Client: My target is Hcp, a secreted protein of the type VI secretion system, from Alphaproteobacteria: MTIFMHYDGIEGEHSLNGEAGYIKLESLGWGMSRASGAVRAGLRARTEPAVTEVTCTKVSDTSTIGLLTEGFTGKFDRMVTISFVRQGTGMLLPYLVYTLGEAGIASFQHSSAGDGVPMESFAINFTTIDIKYTAYGDDLTGVSANILYNVATGD

The starting binder is a nanobody: QVQLQESGGGSVQAGGSLKLSCAASGRIGGIENLGWFRQAPGQDREFVATILWDGLAHYADSVKGRFTISRDNAKNTGYLQMNSLKPEDTAVYYCAAIIQDEDDPPIYTFYWGQGTQVTVSS

The predicted pose of the binder on its target:
Amino acid sequence: MTIFMHYDGIEGEHSLNGEAGYIKLESLGWGMSRASGAVRAGLRARTEPAVTEVTCTKVSDTSTIGLLTEGFTGKFDRMVTISFVRQGTGMLLPYLVYTLGEAGIASFQHSSAGDGVPMESFAINFTTIDIKYTAYGDDLTGVSANILYNVATGD
Amino acid sequence: QVQLQESGGGSVQAGGSLKLSCAASGRIGGIENLGWFRQAPGQDREFVATILWDGLAHYADSVKGRFTISRDNAKNTGYLQMNSLKPEDTAVYYCAAIIQDEDDPPIYTFYWGQGTQVTVSS
Repeated sequence: MTIFMHYDGIEGEHSLNGEAGYIKLESLGWGMSRASGAVRAGLRARTEPAVTEVTCTKVSDTSTIGLLTEGFTGKFDRMVTISFVRQGTGMLLPYLVYTLGEAGIASFQHSSAGDGVPMESFAINFTTIDIKYTAYGDDLTGVSANILYNVATGD
Repeated sequence: QVQLQESGGGSVQAGGSLKLSCAASGRIGGIENLGWFRQAPGQDREFVATILWDGLAHYADSVKGRFTISRDNAKNTGYLQMNSLKPEDTAVYYCAAIIQDEDDPPIYTFYWGQGTQVTVSS
């Protein structure tokens, strides 16, 4: 299983034998929560959902400077797609896809420890988040479902 | 309902180039993934290259640096540019695709093409 990111305007380091320059990620974290309100007069108090920024880790590569530049400029107008991919019969099967709209780099941390390669951690802020899951059968038939949420409008 | 049709096969001398095309037709909501496989006589069909809707590509080690996969989403067509061809690249080349229908939610179905012969002579 591999996690790939396409960040609008930023190329990654992966092989370019005619391939698109994608960015390989080591991890992704994201969450949603909703505070429970007290029940009054038979009704539960409504709360708005809170969503986190998408947090990612990666090994340092040629995308490092592009991502840092985005973080220093503070632009939040990009489209970012992050795909969880597995293989079936040699084909790449994207089974979980995050699409972030009006996105930008909110934070970036660089670290190196011990005998490992340099690692980076960054957070992506966004206005919209779409999460699509696709279930593939053994015959590679797939069925998908998605959820789209707009943080600015609450929809 | 969906059909994949390969074209561009033929004969070429070692060191030469060919460009294969794979056109998808029928009721297509989108092409999630498009790939190329090949089968030499007496061998199993082997993976060559694949490309996702967003351009993410992956290649078999035996063709890295020589072959380039690409796609034109407006034409529902994929391409395989094959450079520096070797006699061991001789095979029938098959297009394969995972194609999204127009339903909501969509259903993804895997299709094979008919195959096109590539022959590389020394």

How does it sit?

Consultant: Its CDR1, CDR2, CDR3 and framework gather around target residues T89 to P94, especially M91 and L92. CDR2 also reaches the target's F4 and Y22, while CDR3 pairs with the backbone of target G142. Numbering is sequential along each chain, not an antibody scheme. All structures and binding effects here are computed, not measured, and may be mistaken.

Client: What about T to S at position 50 of the binder, which rests against target L92?

Consultant: That is predicted to impair binding relative to the reference, meaning the best design so far. No reliable pose emerges, but the lost methyl group may help cover L92.

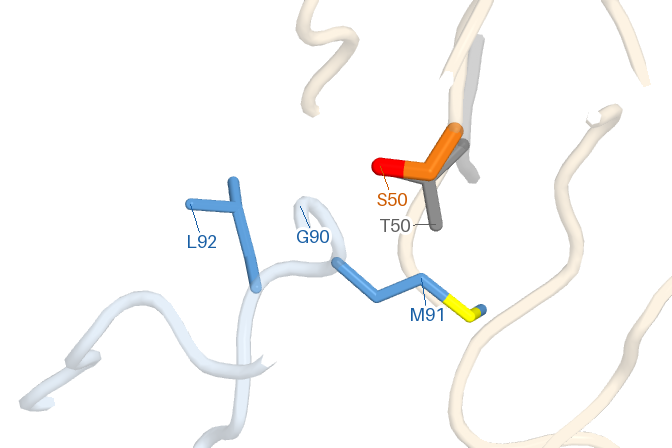
T to S at position 50 near target G90, M91 and L92, with the old side chain gray, the new one orange and target residues blue. Each close-up shows one of several predicted models, with close polar atoms joined by dashes; the text goes by what most predictions agree on, which may be fewer bonds.

Client: And L to G at position 56? This CDR2 leucine touches target F4, Y22 and L92.

Consultant: It is predicted to be very harmful. The variant's placement is uncertain, though removing the side chain probably leaves that hydrophobic patch uncovered and loosens the loop.

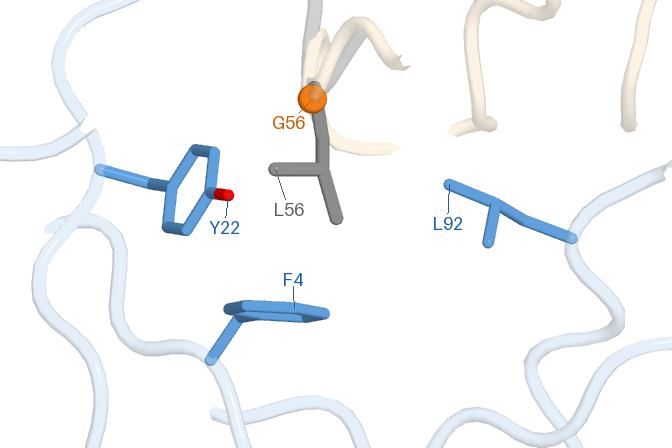
L to G at position 56, overlaid on the earlier pose beside target F4, Y22 and L92.

Client: In CDR1, N33 contacts target M91 and hydrogen-bonds to the backbone of L92. What does N to Y at position 33 do?

Consultant: This mutation is predicted to impair binding severely. There is no dependable structure, but a ring may be too bulky so near the target's backbone.

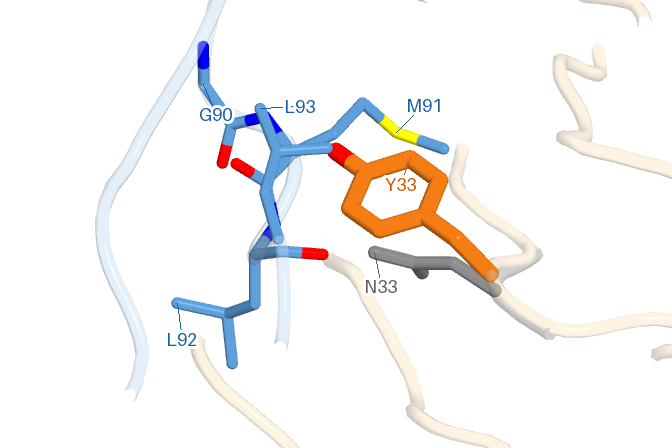
N to Y at position 33, overlaid on the earlier pose beside target G90 to L93.

Client: How about N to D at position 33, at those same contacts?

Consultant: That is also predicted to be very harmful, leaving the pose unresolved. Aspartate matches asparagine in size, so the likely trouble is burying a charge or losing a hydrogen-bond donor.

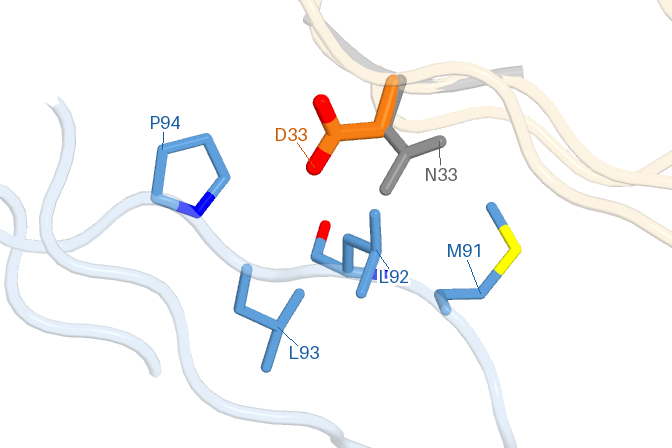
N to D at position 33, overlaid on the earlier pose beside target M91 to P94.

Client: Suppose N to V at position 33, beside target M91 and L92, comes with L to H at position 56, on the F4 and Y22 patch?

Consultant: Together they are predicted to impair binding greatly, and no clear complex results. Valine's side chain cannot hydrogen-bond, and histidine brings polarity to a greasy surface. Either or both could be responsible.

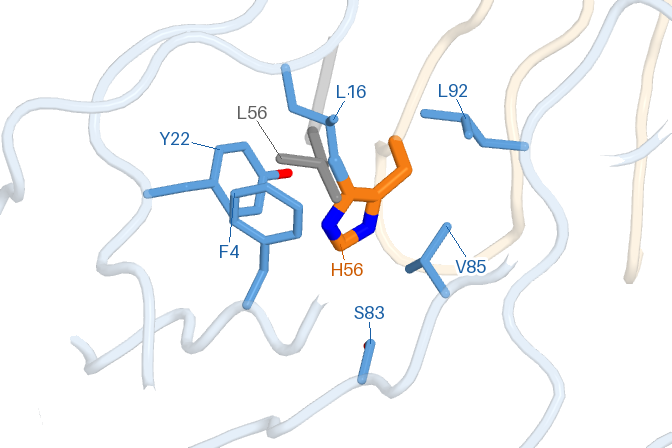
L to H at position 56 among target F4, Y22, V85 and L92.

Client: Binder D54 only grazes target S83. What happens with D to G at position 54?

Consultant: The step is predicted to be harmful, with no trustworthy pose. So faint a contact doesn't explain that; perhaps glycine makes CDR2 too flexible.

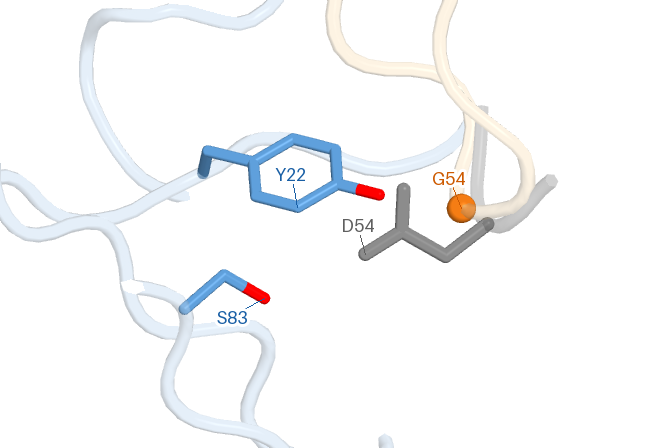
D to G at position 54 near target Y22 and S83.

Client: Take L to I at position 56 with Q to E at position 100. The leucine meets target F4, Y22 and L92, while the CDR3 glutamine has no lasting contact.

Consultant: The pair is predicted to be harmless but no gain, so the starting design remains the reference. I56 keeps F4 and Y22 but not L92, and E100 finds no steady partner. Position 56 seems to tolerate a similar hydrophobic side chain.

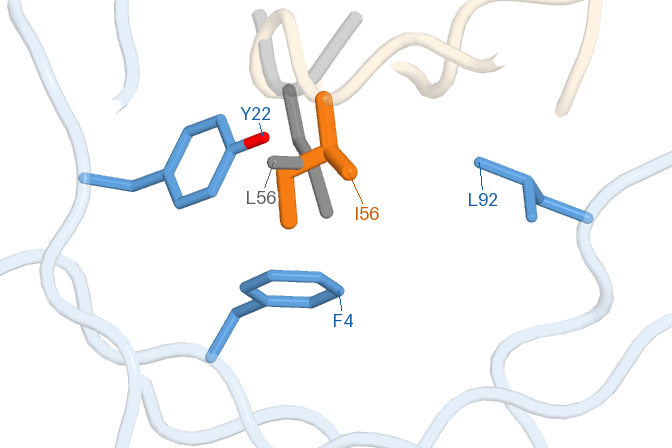
L to I at position 56 against target F4, Y22 and L92.

Client: What of H to S at position 58 plus F to W at position 110? In CDR2, H58 hydrogen-bonds to target Q87 and touches L92; in CDR3, F110 lies on target M91 and L140.

Consultant: This combination is predicted to impair binding, and its contacts are uncertain. Serine may fall short of Q87, or tryptophan may crowd its site. The two effects can't be separated.

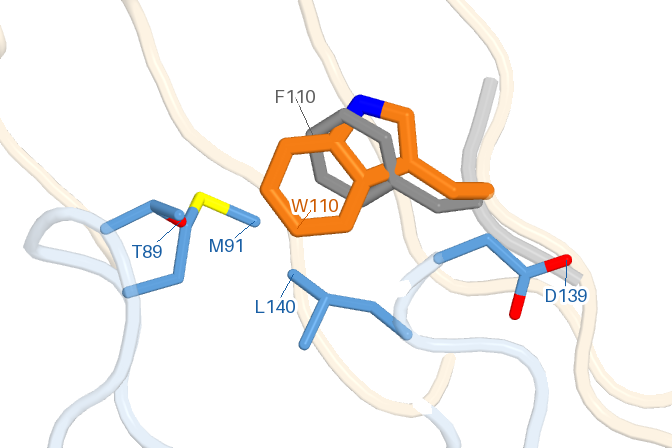
F to W at position 110 near target T89, M91, D139 and L140.

Client: And F to D at position 110 alone, replacing the ring on M91 and L140?

Consultant: It is predicted to be very harmful. Lacking a firm pose, I can only infer that a carboxylate suits those nonpolar side chains poorly, especially with target D139 nearby.

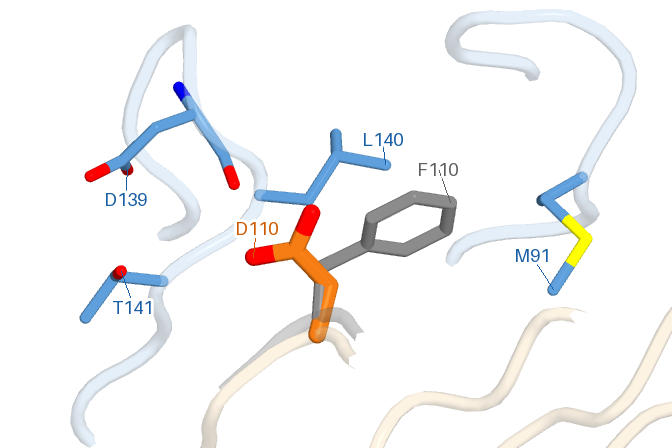
F to D at position 110, overlaid on the earlier pose beside target M91, D139 and L140.

Client: In CDR3, Y108 hydrogen-bonds to target K132, touches T134, G142 and S144, and pairs with the G142 backbone. What about Y to E at position 108?

Consultant: That is predicted to improve binding, and it becomes the reference. E108 keeps the backbone pairing, forms a salt bridge with K132 and hydrogen-bonds to target Y136. The backbone of binder P106 also gains hydrogen bonds to S144. An acid plausibly suits this polar corner, where lysine and tyrosine can both donate to it.

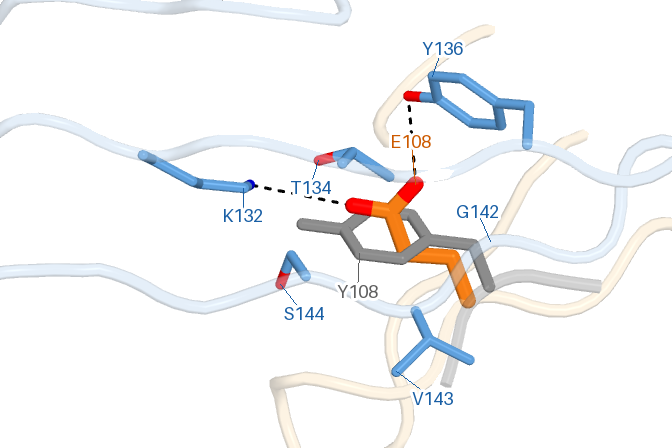
Y to E at position 108 among target K132, Y136, G142 and S144.

Client: On that background, consider N to T at position 33 with G to I at position 55. N33 meets target M91 and the L92 backbone, and G55, in CDR2, just brushes target Y22.

Consultant: This step is predicted to be helpful, and both mutations join the reference. T33 preserves the hydrogen bond and lies against both M91 and L92, while I55 covers target F4 and Y22. Binder L52 gains target V85, and binder W53 gains S83 and P94. Better hydrophobic packing probably explains it, though neither mutation can be credited alone. The E108 salt bridge and the P106 hydrogen bonds disappear, so they seem dispensable here.

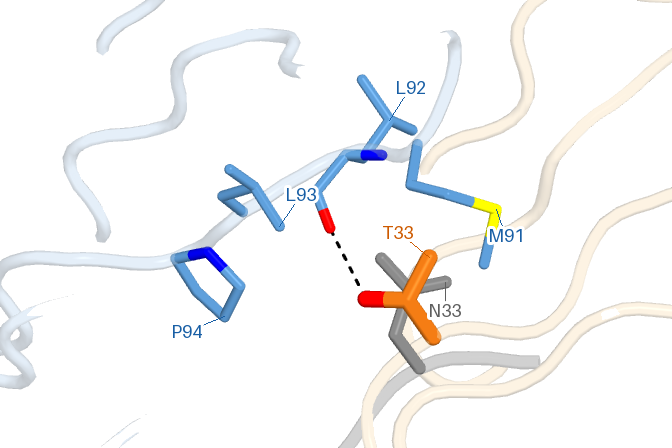
N to T at position 33 alongside target M91 to P94.

Client: What about W to V at position 53 with I to R at position 98? W53 now contacts target F4, S83 and P94, and I98, in CDR3, contacts target M91, Y136 and L140.

Consultant: They are predicted to impair binding sharply. V53 has no stable hold on the target. R98 touches and hydrogen-bonds to Y136 but gives up M91 and L140, and binder E108 trades its Y136 bond for the K132 salt bridge. The new polar contacts apparently can't repay the nonpolar ones lost across both sites.

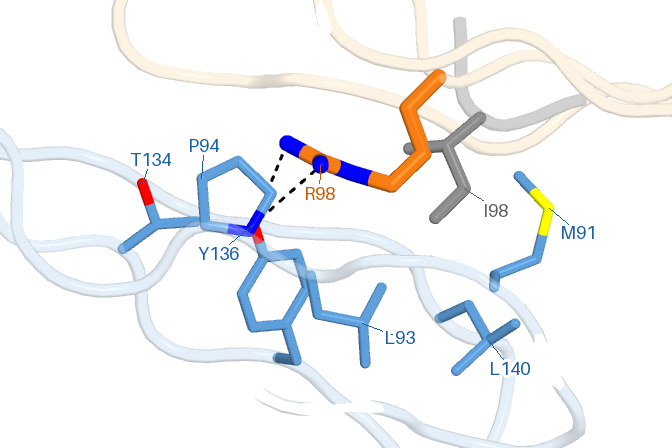
I to R at position 98 near target M91, Y136 and L140.

Client: How does F to Y at position 110 fare, where the ring sits on target M91 and L140?

Consultant: It is predicted to be very harmful. Tyrosine keeps both contacts and adds target D139, while binder A96 loses M91. Those changes hardly explain so large an effect, though the hydroxyl may be costly to bury.

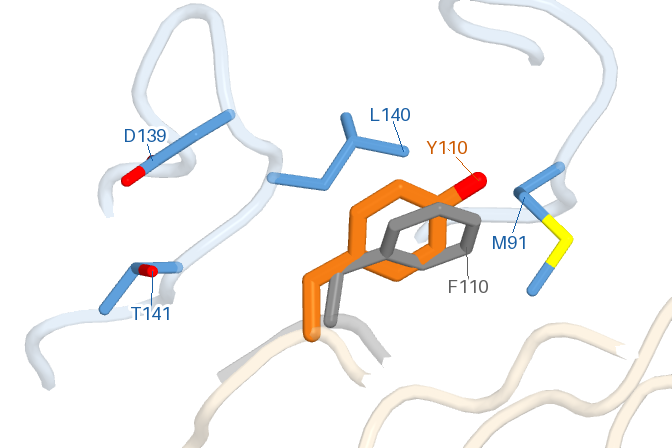
F to Y at position 110 beside target M91, D139 and L140.

Client: And E to S at position 32 with L to V at position 52? In CDR1, E32 touches target P94 and forms a salt bridge with K132; L52 spans target F4, V85, L92 and P94.

Consultant: The pair is predicted to be harmful. S32 merely skims target Y136, V52 retains only L92 and P94, and binder I98 slips off target M91. The shorter hydrophobic reach, the missing charge or both could matter.

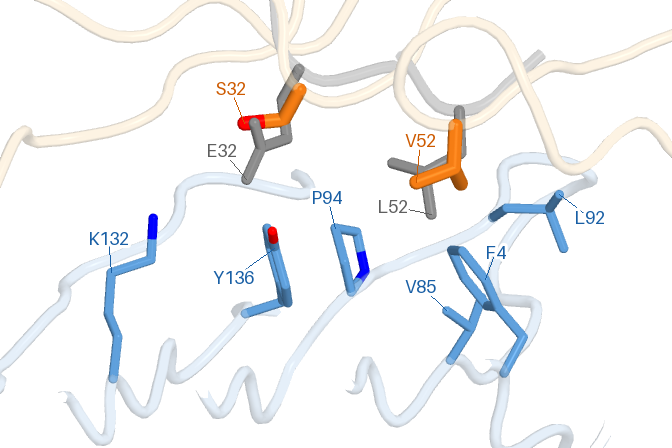
L to V at position 52 and E to S at position 32, with target F4, V85, L92, P94 and K132.

Client: What does T to M at position 50 do, at the contact with target L92?

Consultant: This mutation is predicted to impair binding heavily, with no convincing arrangement. Methionine is probably too long. Since serine also fares worse, the space may fit threonine closely.

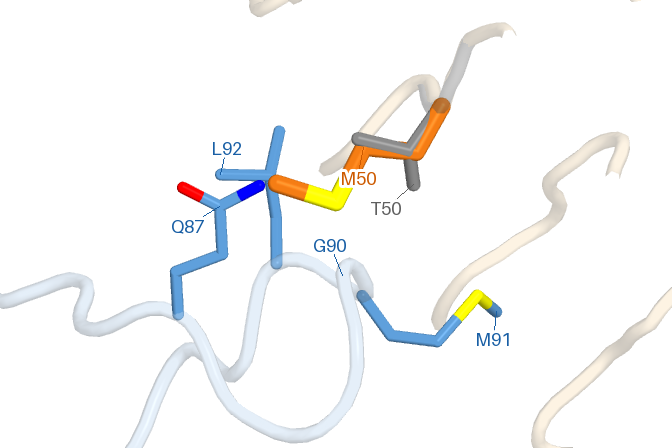
T to M at position 50, overlaid on the earlier pose beside target Q87, M91 and L92.

Client: Consider L to E at position 52 with F to G at position 110. The leucine lies among target F4, V85, L92 and P94, the phenylalanine on M91 and L140.

Consultant: That step is predicted to be very harmful, and the binder can't be placed with confidence. A charge enters one hydrophobic patch and a ring leaves the other; either might be enough.

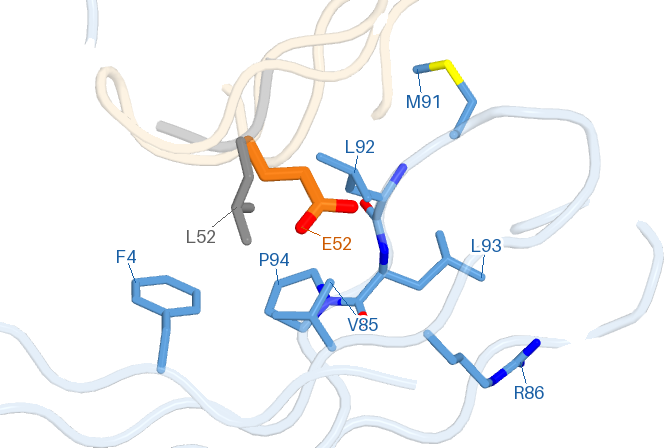
L to E at position 52, overlaid on the earlier pose beside target F4, V85, L92 and P94.

Client: In CDR3, P106 makes only glancing contact with target G142 and S144. What about P to S at position 106?

Consultant: It is predicted to improve binding and is carried into the reference. The S106 backbone hydrogen-bonds with S144, and binder I107 settles on target V143, although binder I98 loses Y136. Unlike proline, serine has a backbone NH and freer geometry, which likely helps CDR3 pair with the target strand.

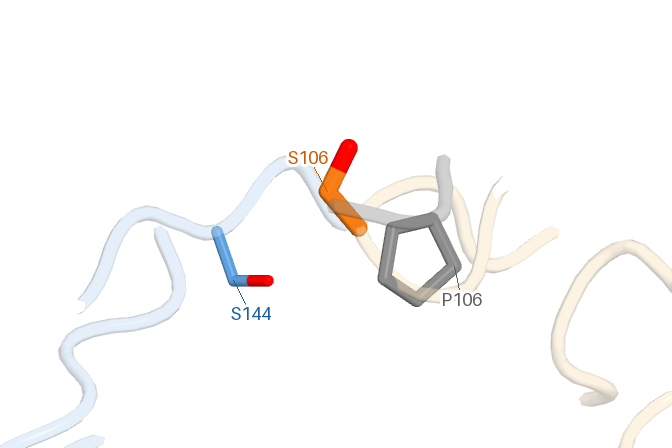
P to S at position 106 next to target S144.

Client: And F to I at position 110, again starting from the contacts with target M91 and L140?

Consultant: This is predicted to be harmless, without a gain, so the reference keeps phenylalanine. I110 touches only L140, while binder A96 loses M91 and binder I107 loses V143. The contacts don't explain this tolerance, but nonpolar character may matter more here than aromaticity.

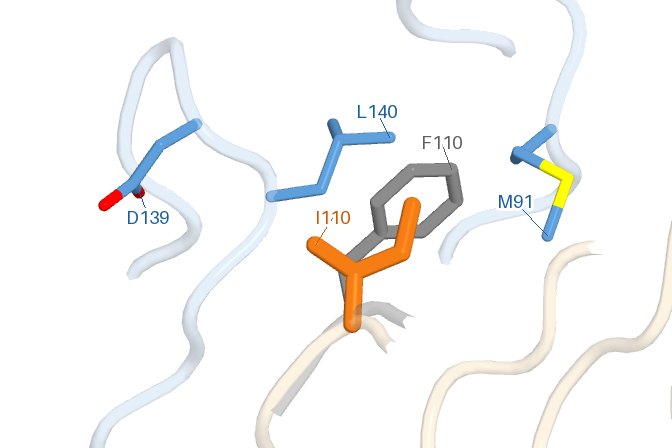
F to I at position 110 beside target M91, D139 and L140.

Client: Which design comes out best overall?

Consultant: The one combining N to T at position 33, G to I at position 55, P to S at position 106 and Y to E at position 108. It is predicted to bind far better than the start, with a confidently modelled interface: QVQLQESGGGSVQAGGSLKLSCAASGRIGGIETLGWFRQAPGQDREFVATILWDILAHYADSVKGRFTISRDNAKNTGYLQMNSLKPEDTAVYYCAAIIQDEDDPSIETFYWGQGTQVTVSS

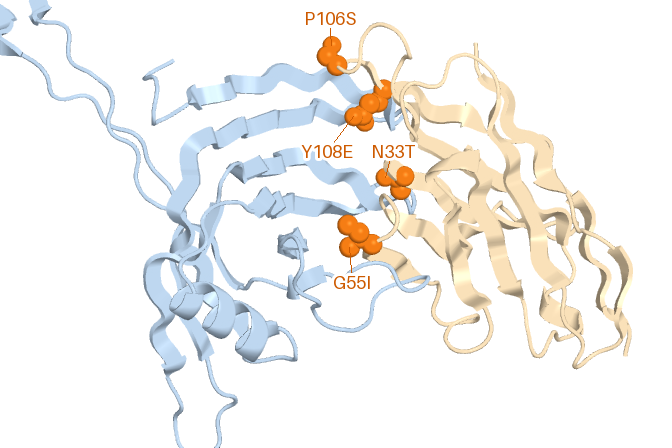
The whole final complex, with the target pale blue, the binder pale orange and side chains that differ from the start as orange spheres.

Client: So what does this target want from a binder?

Consultant: The predictions favor a snug, largely nonpolar grip on target M91 and L92. That means threonine at binder position 50, a small neutral hydrogen-bond donor at 33, and phenylalanine or isoleucine at 110. They also favor hydrophobic side chains at 52, 53, 55 and 56 over the target's F4, Y22, V85 and P94 surface, with binder I98 on M91 and L140 and binder H58 bonded to Q87. Of those, only 56 is changed alone, so the others are less certain.

Along target G142 to S144, they favor backbone pairing by CDR3, with serine at 106 and glutamate at 108 reaching target Y136. They argue against charges in the hydrophobic patches, bulky replacements at 33 or 50, glycine at 54 or 56, and tyrosine at 110.